# Designing a nanobody against arsenate reductase

The target is arsenate reductase from Flammeovirgaceae: MHKIGDPSTIELYVRKDEYKDKQTIALAKSLGRNVHVHDIGTDAFTKTIWKDILKKLNLTPKELMNKANPYYQKNIRGKDFDSEGWLDVLMHHPFLIKAPIAVWKNKVKLLNSPQDLLKI

The starting nanobody, numbered sequentially rather than by an antibody scheme: QVQLQESGGGLVQPGGSLTLSCAASGYIDSNSIMGWFRQAPGKENEGVAAIQLSNGRTTYADSVKGRFTISRDNAKDTVYLRMNSLKPEDTAIYYCASFYFDPETEKYYPYWGQGTQVTVSS

Modelled complex:
């Protein structure tokens, strides 16, 4: 019997209604991982959680935003804030946060496709 | 129903090369992910490399990037892992796997080979 992965929990920050995010959850489960799903669209998050994720990704809050989103283009593009200001923008517009994000054993990865889970 | 058979493992000195093959029998959906995993003694199974069959996109573990190459031969339903610059740390049983995503159930269905031993030792 194959033991596919570490029994420790992988935390997935996703949009549950997005097809690729559903695939990511399903792939994590098929690898035999305990999966804890956080829905970016409906769950409440603290600044502390996002600061930690951003630090481990080595990204600024602005870099974690989906700039192609029409809301960003119409309402946010061209504005200038300091680092805390950009974090506030991110927190008030969670629909702009890029997903999925995987957290496992102190590693954090922004996933471009479900198979990127295999890097962790 | 898919059956996967690995071949190409063996004993090799550090710095050497091997190529593993994974032959699939039965139907492989073109939207499947195929990949290589490895398990060293006393360690957990870890992902090594993967290829998305529909578009050829590849993913590599950081520990093998630049040394290993995954490729496919769609005409024969065969996936390869070319391993260069082998290190003692690469010693493991290498498993081929196929992951099919069924959009109706929204689940991945995994299929695993039986494994092939790779030993890197002076």

All structures and binding effects described here are inferred by computation, not observed in experiments.

1. Y108R, in the binder's CDR3, ranks far lower than the starting design, which remains the template (the best design so far). Tyr108 lies against the target's helical residues Gln23, Ala26 and Leu27, whereas the arginine variant cannot be placed reliably. A flexible, charged chain is probably a poor substitute for a ring on this largely nonpolar patch.

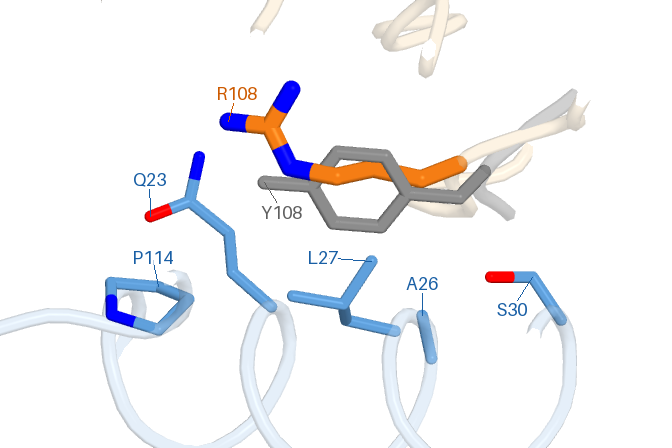
Y108R laid onto the template's pose near target Gln23, Ala26 and Leu27, with the old side chain gray, the new one orange and target residues blue. Here and below, any dashes link polar atoms that lie close in one sampled model; the text follows the consensus of the predictions, so the two can differ.

2. P110N, also in CDR3, comes out ahead in the prediction and becomes the template. Proline simply touches the target's Ser30; asparagine keeps that contact and hydrogen-bonds to the serine's backbone. Neighbors adjust too: the binder's Asn31 gains a backbone hydrogen bond to target Gln23, while its Tyr108 leaves Gln23 and Leu27. The benefit may come from both the added polar group and this resettling.

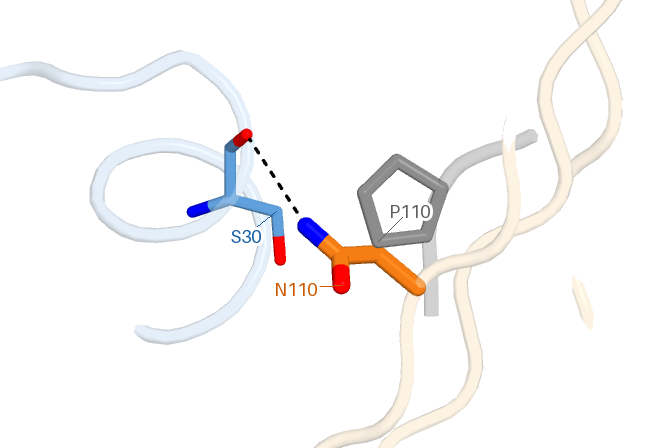
P110N beside target Ser30.

3. With F99Y, the modelled interface deteriorates sharply. Phe99 of CDR3 rests on the target's Leu27, Ser30 and Leu31, and the tyrosine variant has no dependable pose. Only a hydroxyl is added, which suggests that this leucine-lined site lacks either room or a polar partner for it.

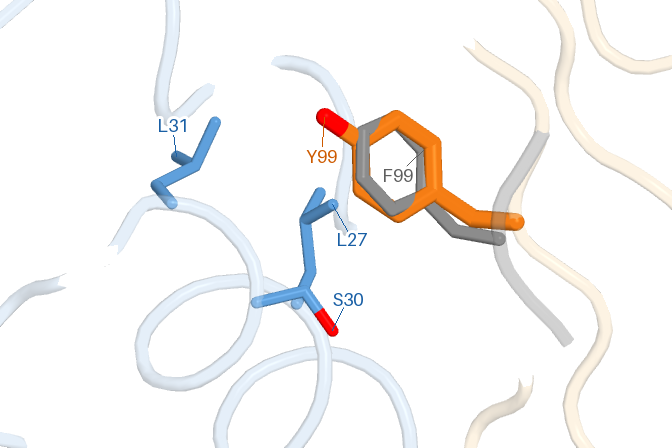
F99Y with target Leu27, Ser30 and Leu31.

4. I33R is strongly disfavored by the calculation. Ile33 of CDR1 makes a nonpolar contact with the target's Pro114; with arginine, the binder's placement becomes uncertain. A long, charged side chain is likely hard to accommodate against a proline ring.

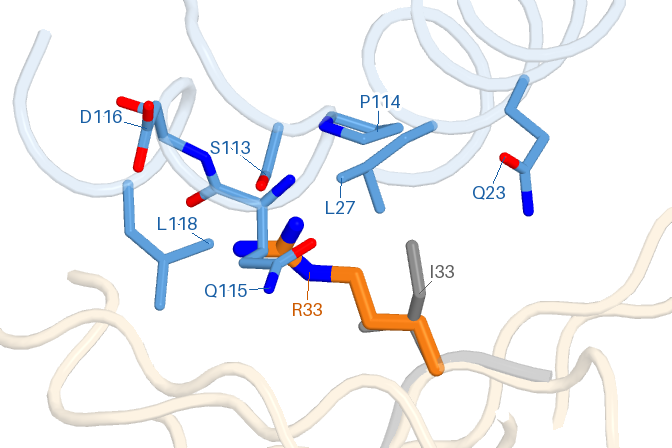
I33R laid onto the template's pose near target Gln23, Leu27, Pro114 and Gln115.

5. Y108W ranks lower than the template. Tryptophan touches the same target residues that the binder's tyrosine now does, Ala26 and Lys29, so the contacts do not explain the decline. Unlike arginine, it preserves a defined pose, but the larger ring brings no new partner.

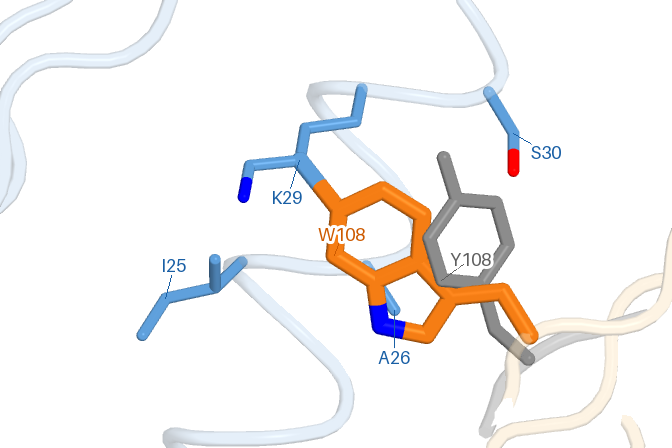
Y108W next to target Ala26 and Lys29.

6. T59K, in CDR2, comes out far behind in the prediction. The binder's Thr59 sits against the target's Gln115 and Lys119 and hydrogen-bonds to Asp116. The lysine variant yields no trustworthy complex. Although lysine could in principle pair with Asp116, it may be too long here, and it would bring positive charge near Lys119.

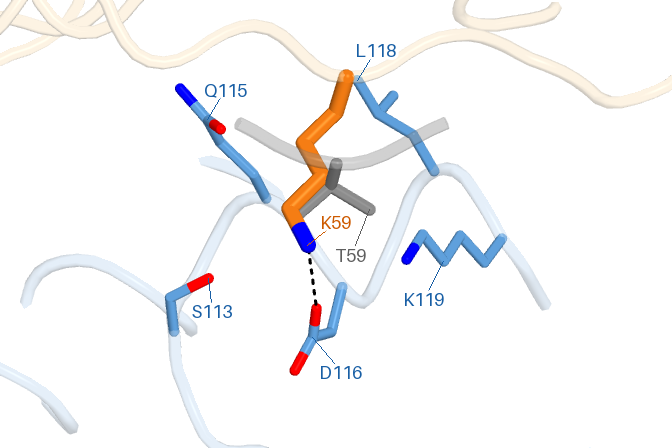
T59K among target Gln115, Asp116 and Lys119.

7. R57Y, also in CDR2, ranks about level with the template and is not carried forward. In the template, Arg57 contributes only a backbone hydrogen bond to the target's Gln115. Tyrosine keeps it, lies along target Asn112, Ser113, Gln115 and Asp116, and hydrogen-bonds to Asp116. A richer set of contacts therefore need not raise predicted affinity.

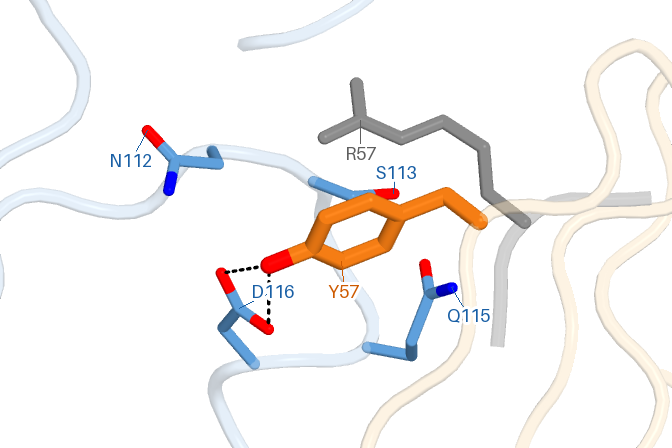
R57Y alongside target Asn112, Ser113, Gln115 and Asp116.

8. I33Q ranks far below the template. The binder's isoleucine touches target Pro114, and with glutamine no reliable arrangement emerges. Since glutamine is neutral, arginine's charge is unlikely to be the whole problem at this position; both edits give up a compact hydrophobic side chain.

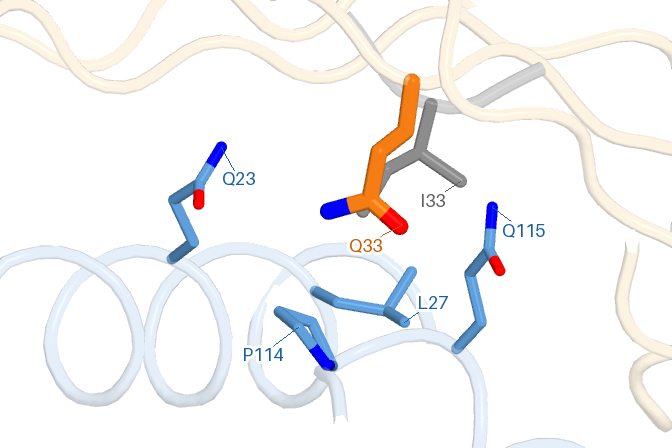
I33Q near target Gln23, Leu27, Pro114 and Gln115.

9. The calculation heavily disfavors F99Q. The binder loses the ring that covers target Leu27, Ser30 and Leu31, and its position is left unresolved. An amide is presumably a poor match for the leucines, consistent with the result for tyrosine's hydroxyl.

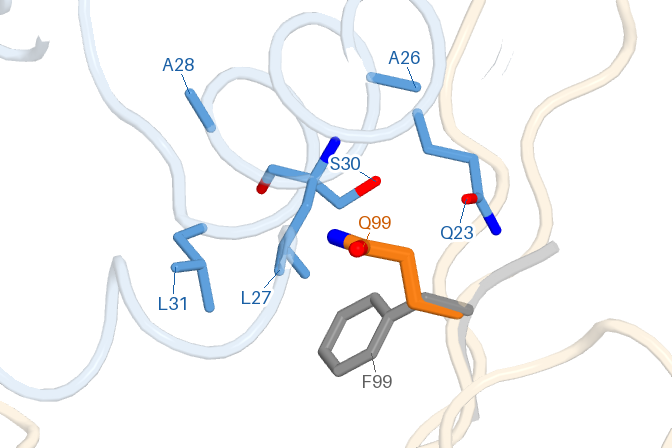
F99Q laid onto the template's pose near target Leu27, Ser30 and Leu31.

10. F101K causes a large deterioration of the modelled interface. Phe101 of CDR3 spreads over the target's Tyr19, Lys22, Gln23 and Ala26, with a backbone hydrogen bond to Tyr19. The lysine variant has no credible pose. Lysine offers no broad, flat face and could be repelled by the target's Lys22.

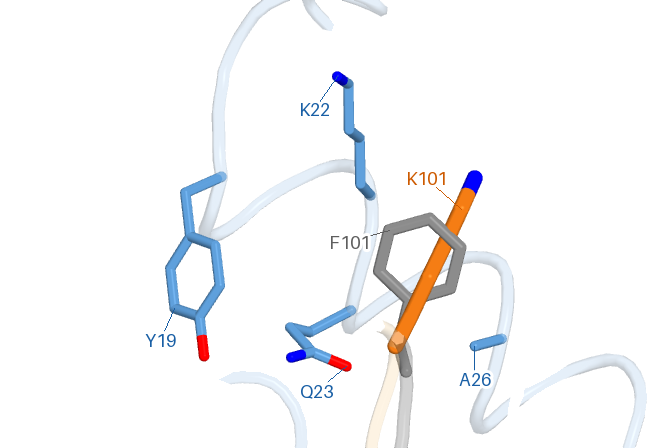
F101K with target Tyr19, Lys22, Gln23 and Ala26.

11. F99I comes out behind in the prediction. Like phenylalanine, isoleucine touches target Leu27 and Ser30, but it trades Leu31 for Ala26, and the pose shifts. The binder's Phe37 and Ala50 lose target Leu118 and Gln115, respectively, and its Thr59 loses the hydrogen bond to Asp116. New bonds from binder Glu44 to target Ser8 apparently do not compensate. Hydrophobicity seems to soften the loss at position 99, but shape and reach also appear to matter.

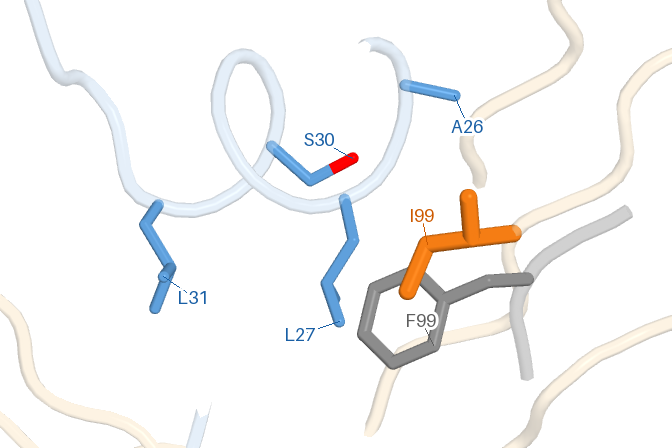
F99I against target Ala26, Leu27, Ser30 and Leu31.

12. T59F is disfavored by a wide margin. Phenylalanine cannot reproduce the hydrogen bond from the binder's threonine to target Asp116, and the model finds no convincing placement. Together with lysine, this suggests that the space beside target Gln115 and Lys119 suits a small polar residue.

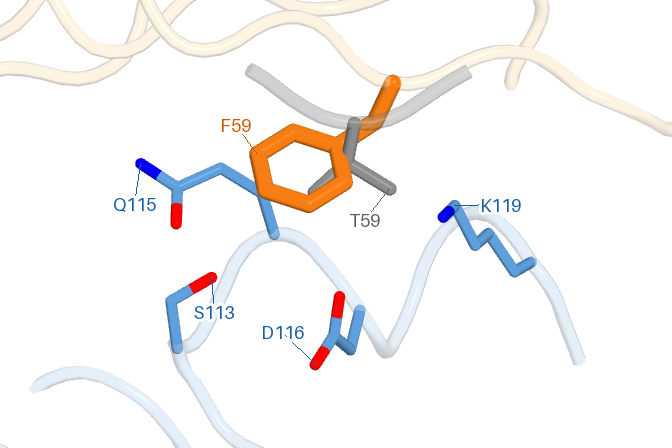
T59F among target Gln115, Asp116 and Lys119.

13. With Q52L, in CDR2, the modelled interface improves, and this variant becomes the template, retaining P110N. Glutamine only grazes the target's Gln23, Pro114 and Gln115; leucine brushes these and Ser113 just as lightly. Elsewhere, binder Asn31 gains contact with target Tyr19, and binder Thr59 with Asp116. The effect may be indirect, with leucine helping neighboring loops settle.

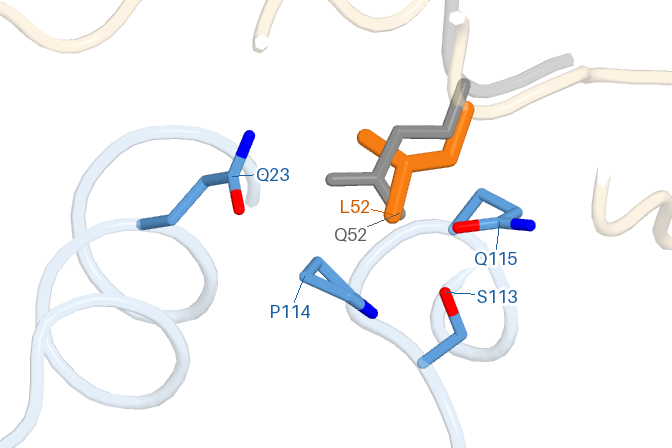
Q52L near target Gln23, Ser113, Pro114 and Gln115.

14. L52I ranks much lower than the new template. In place of leucine's light contacts, isoleucine rests on the target's Gln115. Meanwhile, the binder's Asn31 loses target Tyr19 and Gln23, its Ile33 also loses Gln23, and its Glu44 approaches the like-charged target Asp6. These isomers are similarly hydrophobic, so branching next to the backbone may be what disturbs the fit.

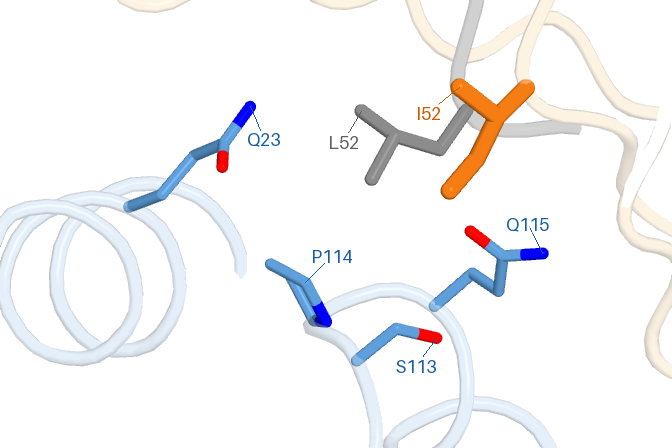
L52I near target Gln23, Ser113, Pro114 and Gln115.

15. L52E also falls far behind in the prediction. Glutamate likewise settles against target Gln115, and the binder's Asn31 and Ile33 lose the same contacts as before. Two chemically different edits thus share a pattern, suggesting that position 52 matters through how it seats CDR1. An unpaired charge may add to the cost.

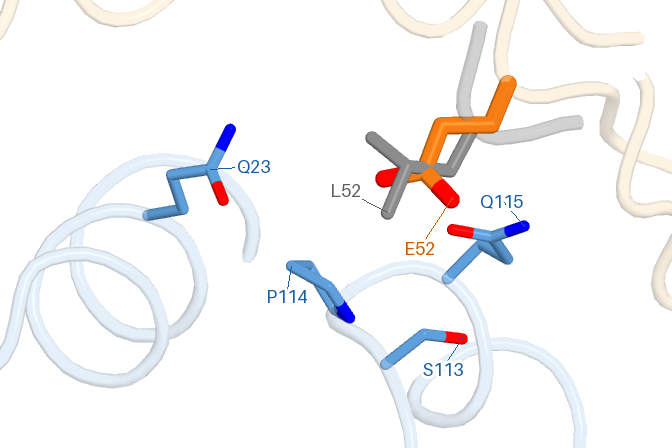
L52E near target Gln23, Ser113, Pro114 and Gln115.

16. I33Q, now made on the template carrying Leu52, is again strongly disfavored. The binder's Ile33 here touches both Gln23 and Pro114 of the target, and glutamine again leaves the pose in doubt. The apparent need for a nonpolar side chain holds in both backgrounds.

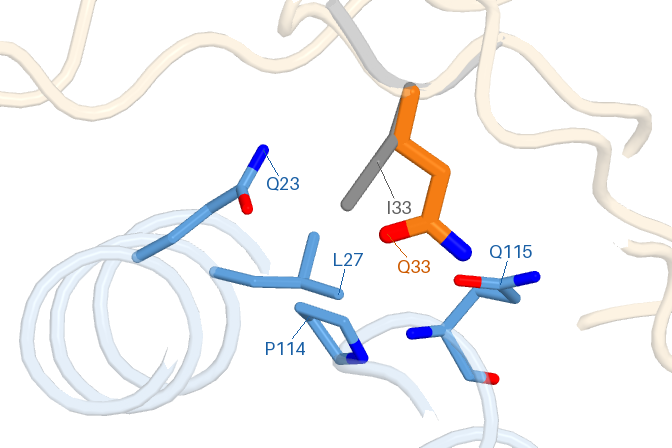
I33Q laid onto the Leu52 template's pose near target Gln23, Leu27, Pro114 and Gln115.

17. Under F99T, the modelled interface deteriorates greatly. Threonine touches target Ala26 and Leu27 but misses Ser30 and Leu31, which phenylalanine reaches. The binder's Phe101 also loses target Gln23 and Ala26, and its Ile33 loses Gln23. A short polar residue seems unable to fill the site or support its neighbors.

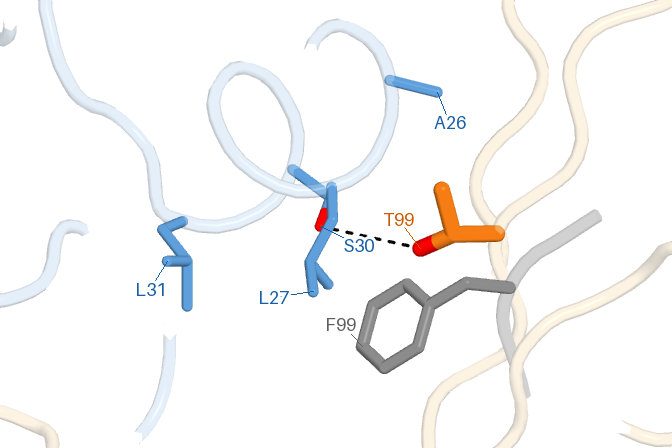
F99T beside target Ala26, Leu27, Ser30 and Leu31.

The best design overall is Q52L/P110N, which ranks far higher than the start and has a confidently predicted interface: QVQLQESGGGLVQPGGSLTLSCAASGYIDSNSIMGWFRQAPGKENEGVAAILLSNGRTTYADSVKGRFTISRDNAKDTVYLRMNSLKPEDTAIYYCASFYFDPETEKYYNYWGQGTQVTVSS

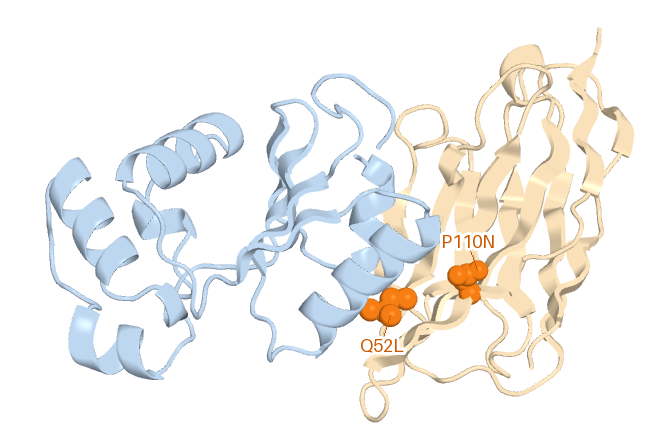
The final complex, with the target pale blue, the binder pale orange and the side chains that differ from the start as orange spheres.

The predictions favor a binder that covers two target segments, the helical face from Tyr19 to Leu31 and the stretch from Asn112 to Lys119. On the first, they favor aromatic CDR3 residues: Phe99 over the target's Leu27 and Leu31, Phe101 over Tyr19 through Ala26, and Tyr108 by Ala26 and Lys29. Asparagine is preferred to proline at binder position 110, although its hydrogen bond to target Ser30 is absent from the final model.

Between the segments, the predictions favor hydrophobic Ile33 and Leu52 in the binder. On the second segment, they favor small, polar Thr59 bonding to target Asp116, while binder position 57 accepts arginine or tyrosine. The binder's framework contacts through Phe37 and the salt bridge from its Glu106 to target Lys22 also appear in the final model, but no variant tests them.

The calculations disfavor polar replacements at binder positions 33 and 99, a smaller hydrophobe at 99, positive charge in place of the rings at 101 and 108, extra bulk at 59 or 108, and isoleucine or glutamate at 52. Even a hydroxyl or a moved branch can be costly in these models, so shape needs as much attention as chemical class.